Mutating a nanobody against an anti-sigma factor antagonist

The starting design is a 118-residue nanobody that sits against helices and neighbouring loops of its target, an anti-sigma factor antagonist, mainly through its CDR2 and CDR3 loops. Every structure and binding outcome described here comes from computational prediction rather than measurement.

Target sequence: MCVHETNATSGQRQNHSTPEKLPAPCRQARSYLARGSTVVELHGTIDLSTIPEIQLHTDAATARPGVCVVVDLRPVDFFDCSTLGLLCRTRRRALERGGHLILVCAHPWHLRILQAAGVGTLFAPLATVEDALQNGH

Starting nanobody: EVQLVESGGGLVQPGRSLTLSCAASGFDFSSKVMGWYRQAPGKQRELVAAIYDDATNYADSVKGRFTISRDNAKNSIYLQMNSLRPEDTALYYCAAGSIFSLRNPDYWGQGTQVTVSS

Co-folded model of the target and the binder:
Amino acid sequence: MCVHETNATSGQRQNHSTPEKLPAPCRQARSYLARGSTVVELHGTIDLSTIPEIQLHTDAATARPGVCVVVDLRPVDFFDCSTLGLLCRTRRRALERGGHLILVCAHPWHLRILQAAGVGTLFAPLATVEDALQNGH
Amino acid sequence: EVQLVESGGGLVQPGRSLTLSCAASGFDFSSKVMGWYRQAPGKQRELVAAIYDDATNYADSVKGRFTISRDNAKNSIYLQMNSLRPEDTALYYCAAGSIFSLRNPDYWGQGTQVTVSS
Repeated sequence: MCVHETNATSGQRQNHSTPEKLPAPCRQARSYLARGSTVVELHGTIDLSTIPEIQLHTDAATARPGVCVVVDLRPVDFFDCSTLGLLCRTRRRALERGGHLILVCAHPWHLRILQAAGVGTLFAPLATVEDALQNGH
Repeated sequence: EVQLVESGGGLVQPGRSLTLSCAASGFDFSSKVMGWYRQAPGKQRELVAAIYDDATNYADSVKGRFTISRDNAKNSIYLQMNSLRPEDTALYYCAAGSIFSLRNPDYWGQGTQVTVSS
């Protein structure tokens, strides 16, 4: 459930949104704004060699206070423990800034990795981005 | 002593099928992630298909055409490759490792060549 700060408080600086610059898409990551959340969509094989470019996206998505970040793993073919570290870092950054992270993951292979790593309950992934965005938009 | 021995490669025409086999020994077969990787000339080796217990996964480029399977009684995995295309031409490797590391499987076979051309 993504609770985004649509921010009555700060006025809304033109709110639709806000940090105006999301990173340019790369082969493994694309970020976009949707219903007050930042969605980071991951693609392909994610491993230690691709993490630095992906982290630019997840760090940008967690840069502002109060944001809801959705990480969408549905277009991922394969990922490994370096991806788990990235997800944990991203979640921690969001929480530290008063926001939160929702993980979208439906493939049984990837769900098995999350469970084997002991983070299935921590992330409690949802099946679709629409479900992740639904609570306010 | 760990061994992974691939077989079944060859030259085939586009649109045809091949089945690769990999016989494994020297480790606890059922506890490992088994996978097929391929390397085309001038390209990096890529994971094509993986199996762990009853779960399978595939690279997007082969979904719907390739099927990985496992026979624990024979300590073997297989790759059924249907609707082969010239871009599937590569040296195909069997590998065994951890679900947590895609770049460095613990063990590799020697590879079997698949060539798809008219």

Residues are numbered sequentially along each chain, without an antibody numbering scheme. The binder's Val33, Ala50, Tyr52, Ala55 and Asn57 gather around target Trp109, while its Asp53 and Asp54 form salt bridges with target Arg112. Binder Leu47 and Leu102 rest against target Phe78. Binder Ile99 and Phe100 cover a helical patch made of the target's Ile113, Ala116 and Ala117, and binder Arg103 pairs with target Asp47. Each mutant is made from and compared with the best nanobody so far, called the reference.

The first mutant, F100L with L102I, is predicted to bind about as well as the reference. Binder Leu100 keeps the backbone hydrogen bond to target Cys81 and the contact with Ala117, but loses Ala116. Binder Ile102 leaves target Phe78 and only grazes Phe79. New contacts from binder Arg103 to target Thr45 and Asp80 may compensate. Neither mutation is kept.

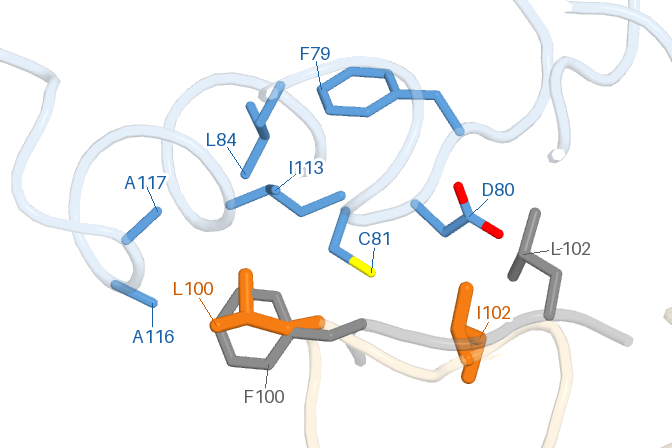
F100L and L102I, with old side chains in gray, new ones in orange, and target residues including Phe79, Cys81 and Ala117 in blue. In every panel, a dashed line is a polar contact in that particular model; some don't hold up in repeat predictions, and the text doesn't count them.

With A59H and L102W, the modelled nanobody holds the target much as the reference does. Binder Trp102 reaches both target Phe78 and Phe79 and hydrogen-bonds to the latter's backbone, while binder His59 stays peripheral. Backbone hydrogen bonds to target Asp77 and Cys81 disappear, perhaps cancelling the gain, and the reference stands.

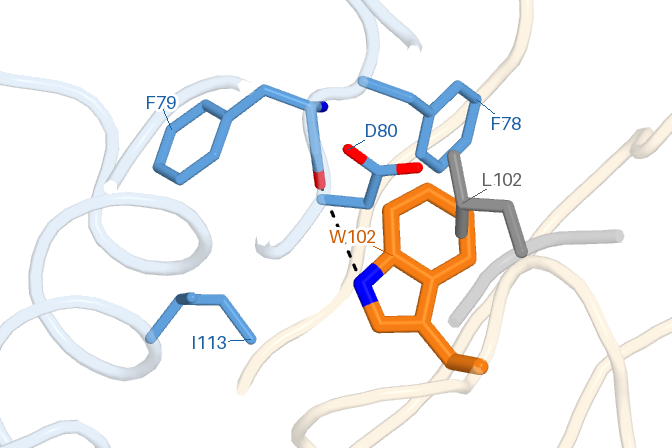
L102W near target Phe78 and Phe79, with the old binder laid onto the new pose.

D54P with L102Q is expected to leave the binder about equally potent. Binder Pro54 gives up the salt bridge to target Arg112, and binder Gln102 turns from target Phe78 to hydrogen-bond with Trp109. Other contacts with Phe78 also go. The exchange appears roughly even and is not carried forward.

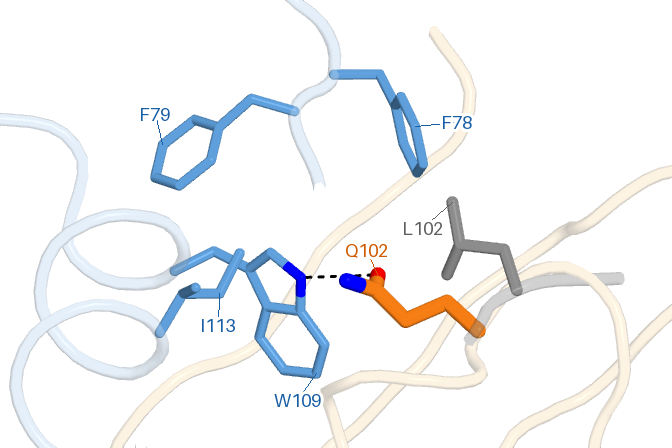
L102Q near target Phe78 and Trp109, with the old binder superimposed on the new pose.

The mutant carrying D53N and T56I is computed to bind more loosely than the reference and is set aside. It has no reliable placement on the target, so its contacts cannot be read. Neutralizing binder Asp53 would remove a salt bridge to target Arg112, whereas binder Thr56 hardly meets the target, but either mutation could be responsible.

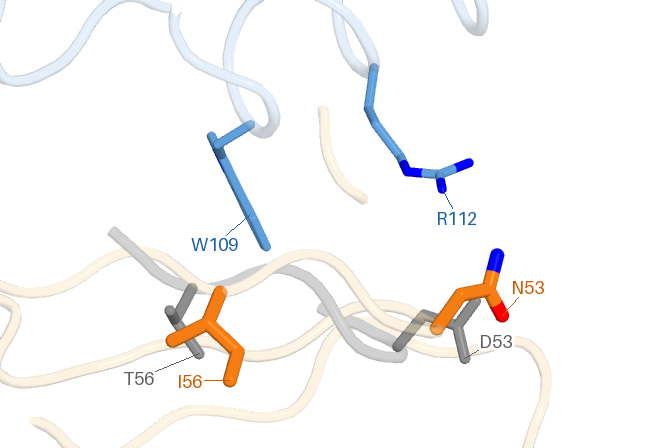
D53N and T56I with target Trp109 and Arg112.

With D54I, predicted binding weakens, and the reference stays. Again the model settles on no dependable pose. Losing the salt bridge to target Arg112 is an incomplete explanation, since the proline mutant also loses it. A bulky, branched hydrophobic residue may simply suit this part of the binder's loop poorly.

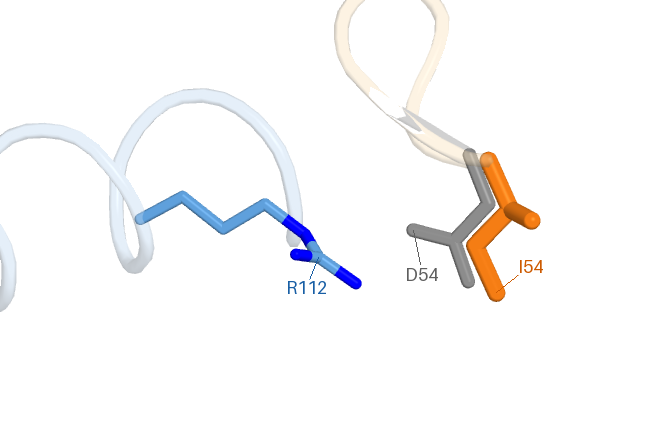
D54I beside target Arg112.

Y52R is predicted to reduce affinity sharply and is discarded. In the reference, binder Tyr52 lies against target Trp109 and Arg112. The mutant yields no trustworthy complex, but a plausible inference is that the new arginine is repelled by the target's own positively charged side chain.

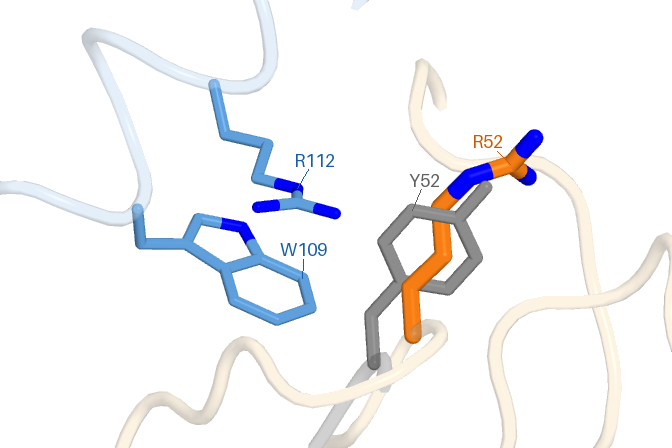
Y52R with target Trp109 and Arg112.

Against the reference, Y52E with A55V is predicted to bind better. Binder Glu52 still touches target Trp109 and forms a salt bridge and a backbone hydrogen bond with Arg112, while binder Asp54 loses its bridge. Binder Val55 extends the alanine's contact with target Trp109 to Pro108 and Arg112. Complementary charge and fuller packing probably help, though their shares cannot be separated. This mutant becomes the reference.

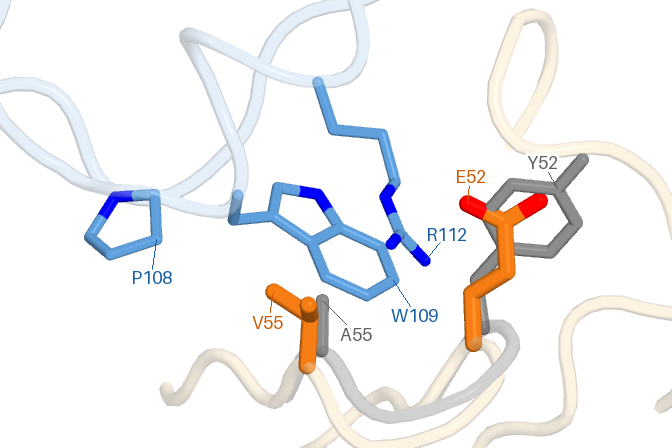
Y52E and A55V with target Pro108, Trp109 and Arg112.

R103L makes the modelled nanobody bind far more tightly. Binder Arg103 forms a salt bridge with target Asp47, whereas leucine lies against the target's Thr45, Asp47, Phe79 and Asp80. Charged groups must shed water to pair, so a salt bridge can be worth less than it looks, and compact nonpolar packing seems to suit these loops better. The gain comes despite the loss of binder Phe100's hydrogen bond to target Cys81, and R103L is carried forward.

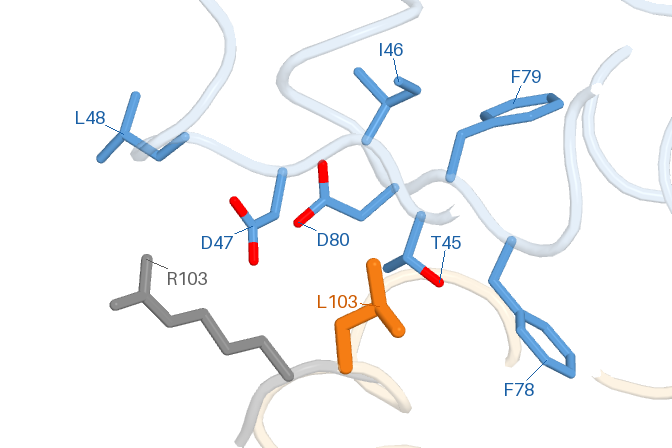
R103L among target Thr45, Asp47, Phe79 and Asp80.

V33A with F100L is expected to make the binder more potent. Binder Ala33 largely withdraws from target Trp109, which binder Ile99 now contacts, and binder Ala50 gains target Phe78. Binder Leu100 trades target Cys81 for Ile113 while keeping Ala116 and Ala117. The smaller side chains may let the surfaces settle together. F100L has already appeared in a neutral pair, so it cannot simply take the credit. Both mutations enter the reference.

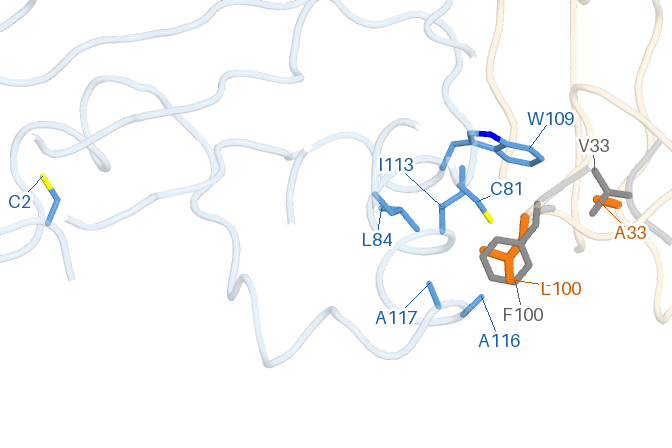
V33A and F100L with target Trp109, Ile113, Ala116 and Ala117.

The D53A mutant is computed to be on par with the reference and is not kept. Binder Ala53 cannot form a salt bridge with target Arg112, but binder Asp54 resumes that role. Neighbouring acidic residues appear able to cover for one another.

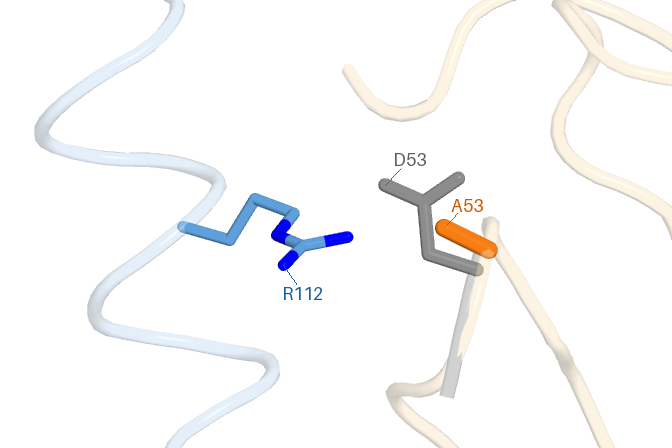
D53A beside target Arg112.

With N57S and I99P, predicted binding weakens. Binder Ser57 keeps the hydrogen bond to the backbone of target Asp77 but lacks asparagine's bonds to His107 and His110. Binder Pro99 loses most of isoleucine's packing against target Trp109, Arg112 and Ile113. Either loss could account for the decline, and the reference is unchanged.

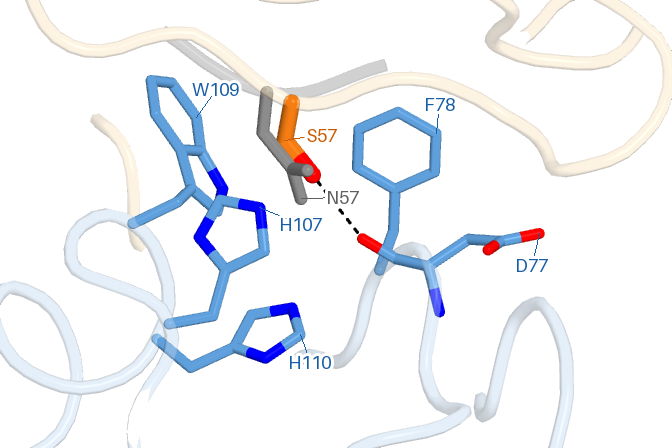
N57S with target Asp77, Phe78, His107, Trp109 and His110.

N57H with L100F is predicted to reduce affinity greatly, and the pair is dropped. The contacts do not explain this. Binder His57 keeps all of asparagine's partners and adds packing against target Asp77, while binder Phe100 adds target Cys81. The rings may introduce strain, but in any case more contact does not guarantee a better prediction.

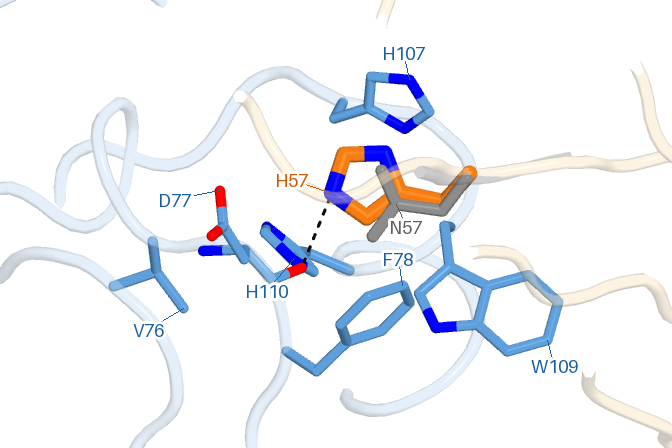
N57H with target Asp77, Phe78, His107, Trp109 and His110.

N57Q alone is predicted to bind about as well as the reference, which stays. Binder Gln57 loses the hydrogen bonds to target His107 and His110, yet keeps the bond to the Asp77 backbone and the packing against Phe78, His107 and Trp109. The histidine bonds therefore seem dispensable here, although a salt bridge from binder Lys63 to target Asp77 may offset their loss.

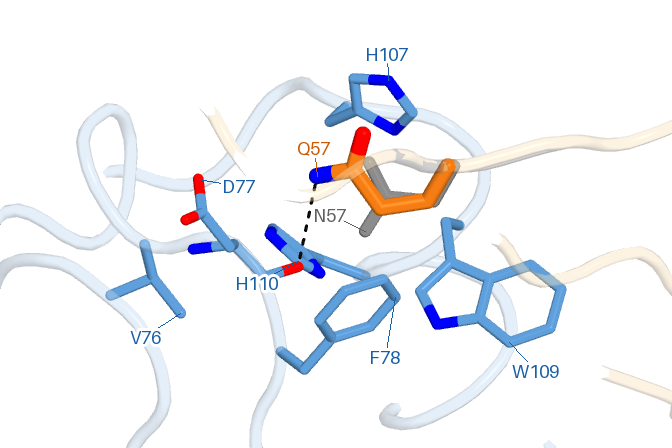
N57Q with target Asp77, Phe78, His107, Trp109 and His110.

L102M with L103Y makes the modelled nanobody bind more loosely, and neither is kept. In the current reference, binder Leu102 rests on target Trp109, which methionine only brushes. Binder Tyr103 retains target Thr45 and Phe78 but loses leucine's contacts with Phe79 and Asp80. Both replacements seem to fit less closely, so neither can be singled out.

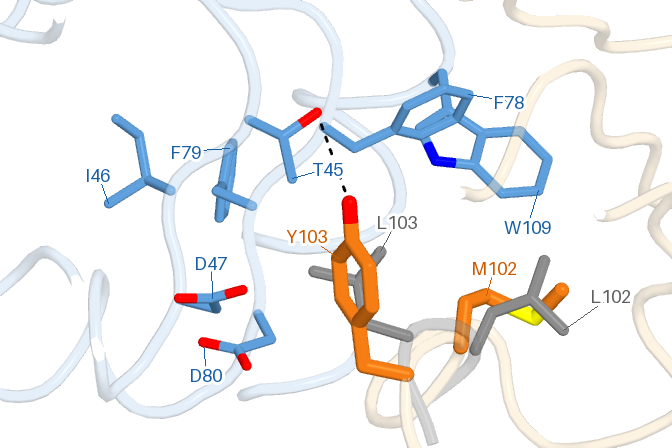
L102M and L103Y with target Thr45, Phe78, Phe79, Asp80 and Trp109.

T56D with L103V is expected to leave binding strength about the same. Binder Asp56, like the threonine, scarcely reaches target His107 and Trp109. Binder Val103 keeps all of leucine's partners and adds target Asp47, consistent with a preference for aliphatic side chains at this site. The reference stands.

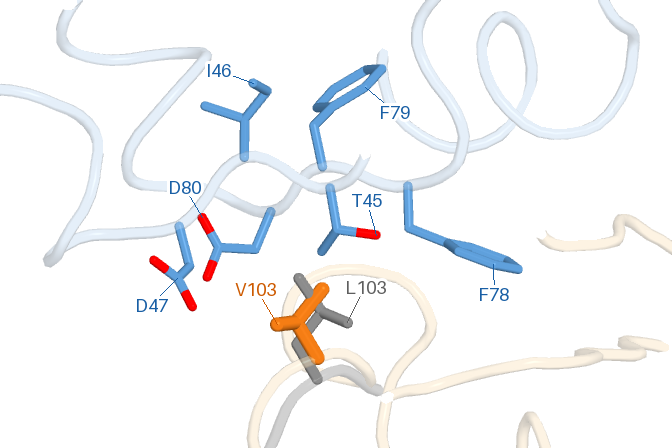
L103V among target Thr45, Asp47, Phe78, Phe79 and Asp80.

A50L is predicted to reduce affinity and is not adopted. Binder Leu50 touches target Phe78 and Trp109 just as alanine does, but binder Asp60 loses its backbone hydrogen bond to target Asp77. Despite some added packing elsewhere, the larger side chain may crowd the two rings and shift the nanobody.

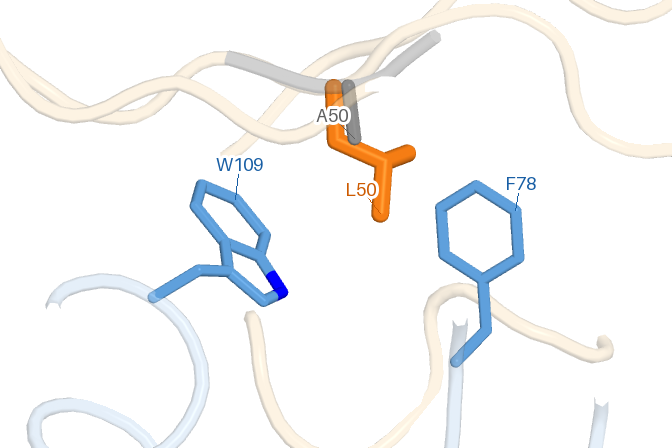
A50L with target Phe78 and Trp109.

The best design overall carries V33A, Y52E, A55V, F100L and R103L. It is predicted to bind far better than the starting nanobody, and its interface is modelled with confidence.

Final nanobody: EVQLVESGGGLVQPGRSLTLSCAASGFDFSSKAMGWYRQAPGKQRELVAAIEDDVTNYADSVKGRFTISRDNAKNSIYLQMNSLRPEDTALYYCAAGSILSLLNPDYWGQGTQVTVSS

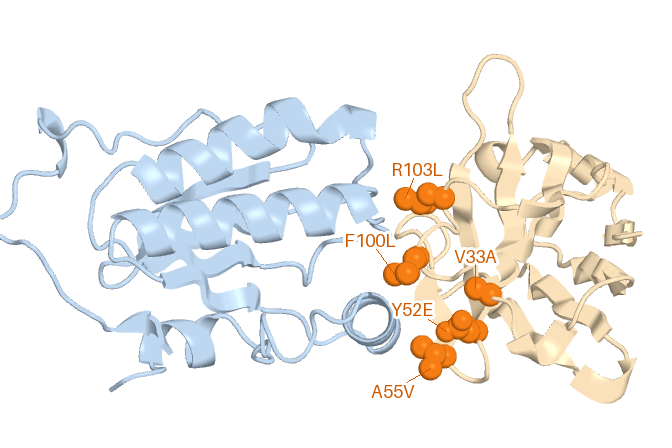
The final complex, with the target in pale blue, the binder in pale orange, and side chains that differ from the start as orange spheres.

For this target, the predictions favor closely fitted nonpolar side chains around its Phe78 and Trp109, with negative charge beside its Arg112. In the binder, that means a small alanine at 50, valine at 55, and glutamate at 52 supported by an aspartate at 53 or 54, with Leu47 and Leu102 completing the packing on the two rings. Binder position 57 suits an amide, asparagine or glutamine, that reaches the backbone of target Asp77. In CDR3, the favored residues are aliphatic: Ile99 and Leu100, accompanied by Ala33 in CDR1, cover the target helix around Ile113, and leucine or valine at 103 lies against the target loops around Thr45 and Phe79.

The predictions argue against arginine at binder positions 52 and 103, leucine at 50 and isoleucine at 54. They also disfavor D53N with T56I, N57S with I99P, N57H with L100F, and L102M with L103Y, although these are judged only as pairs.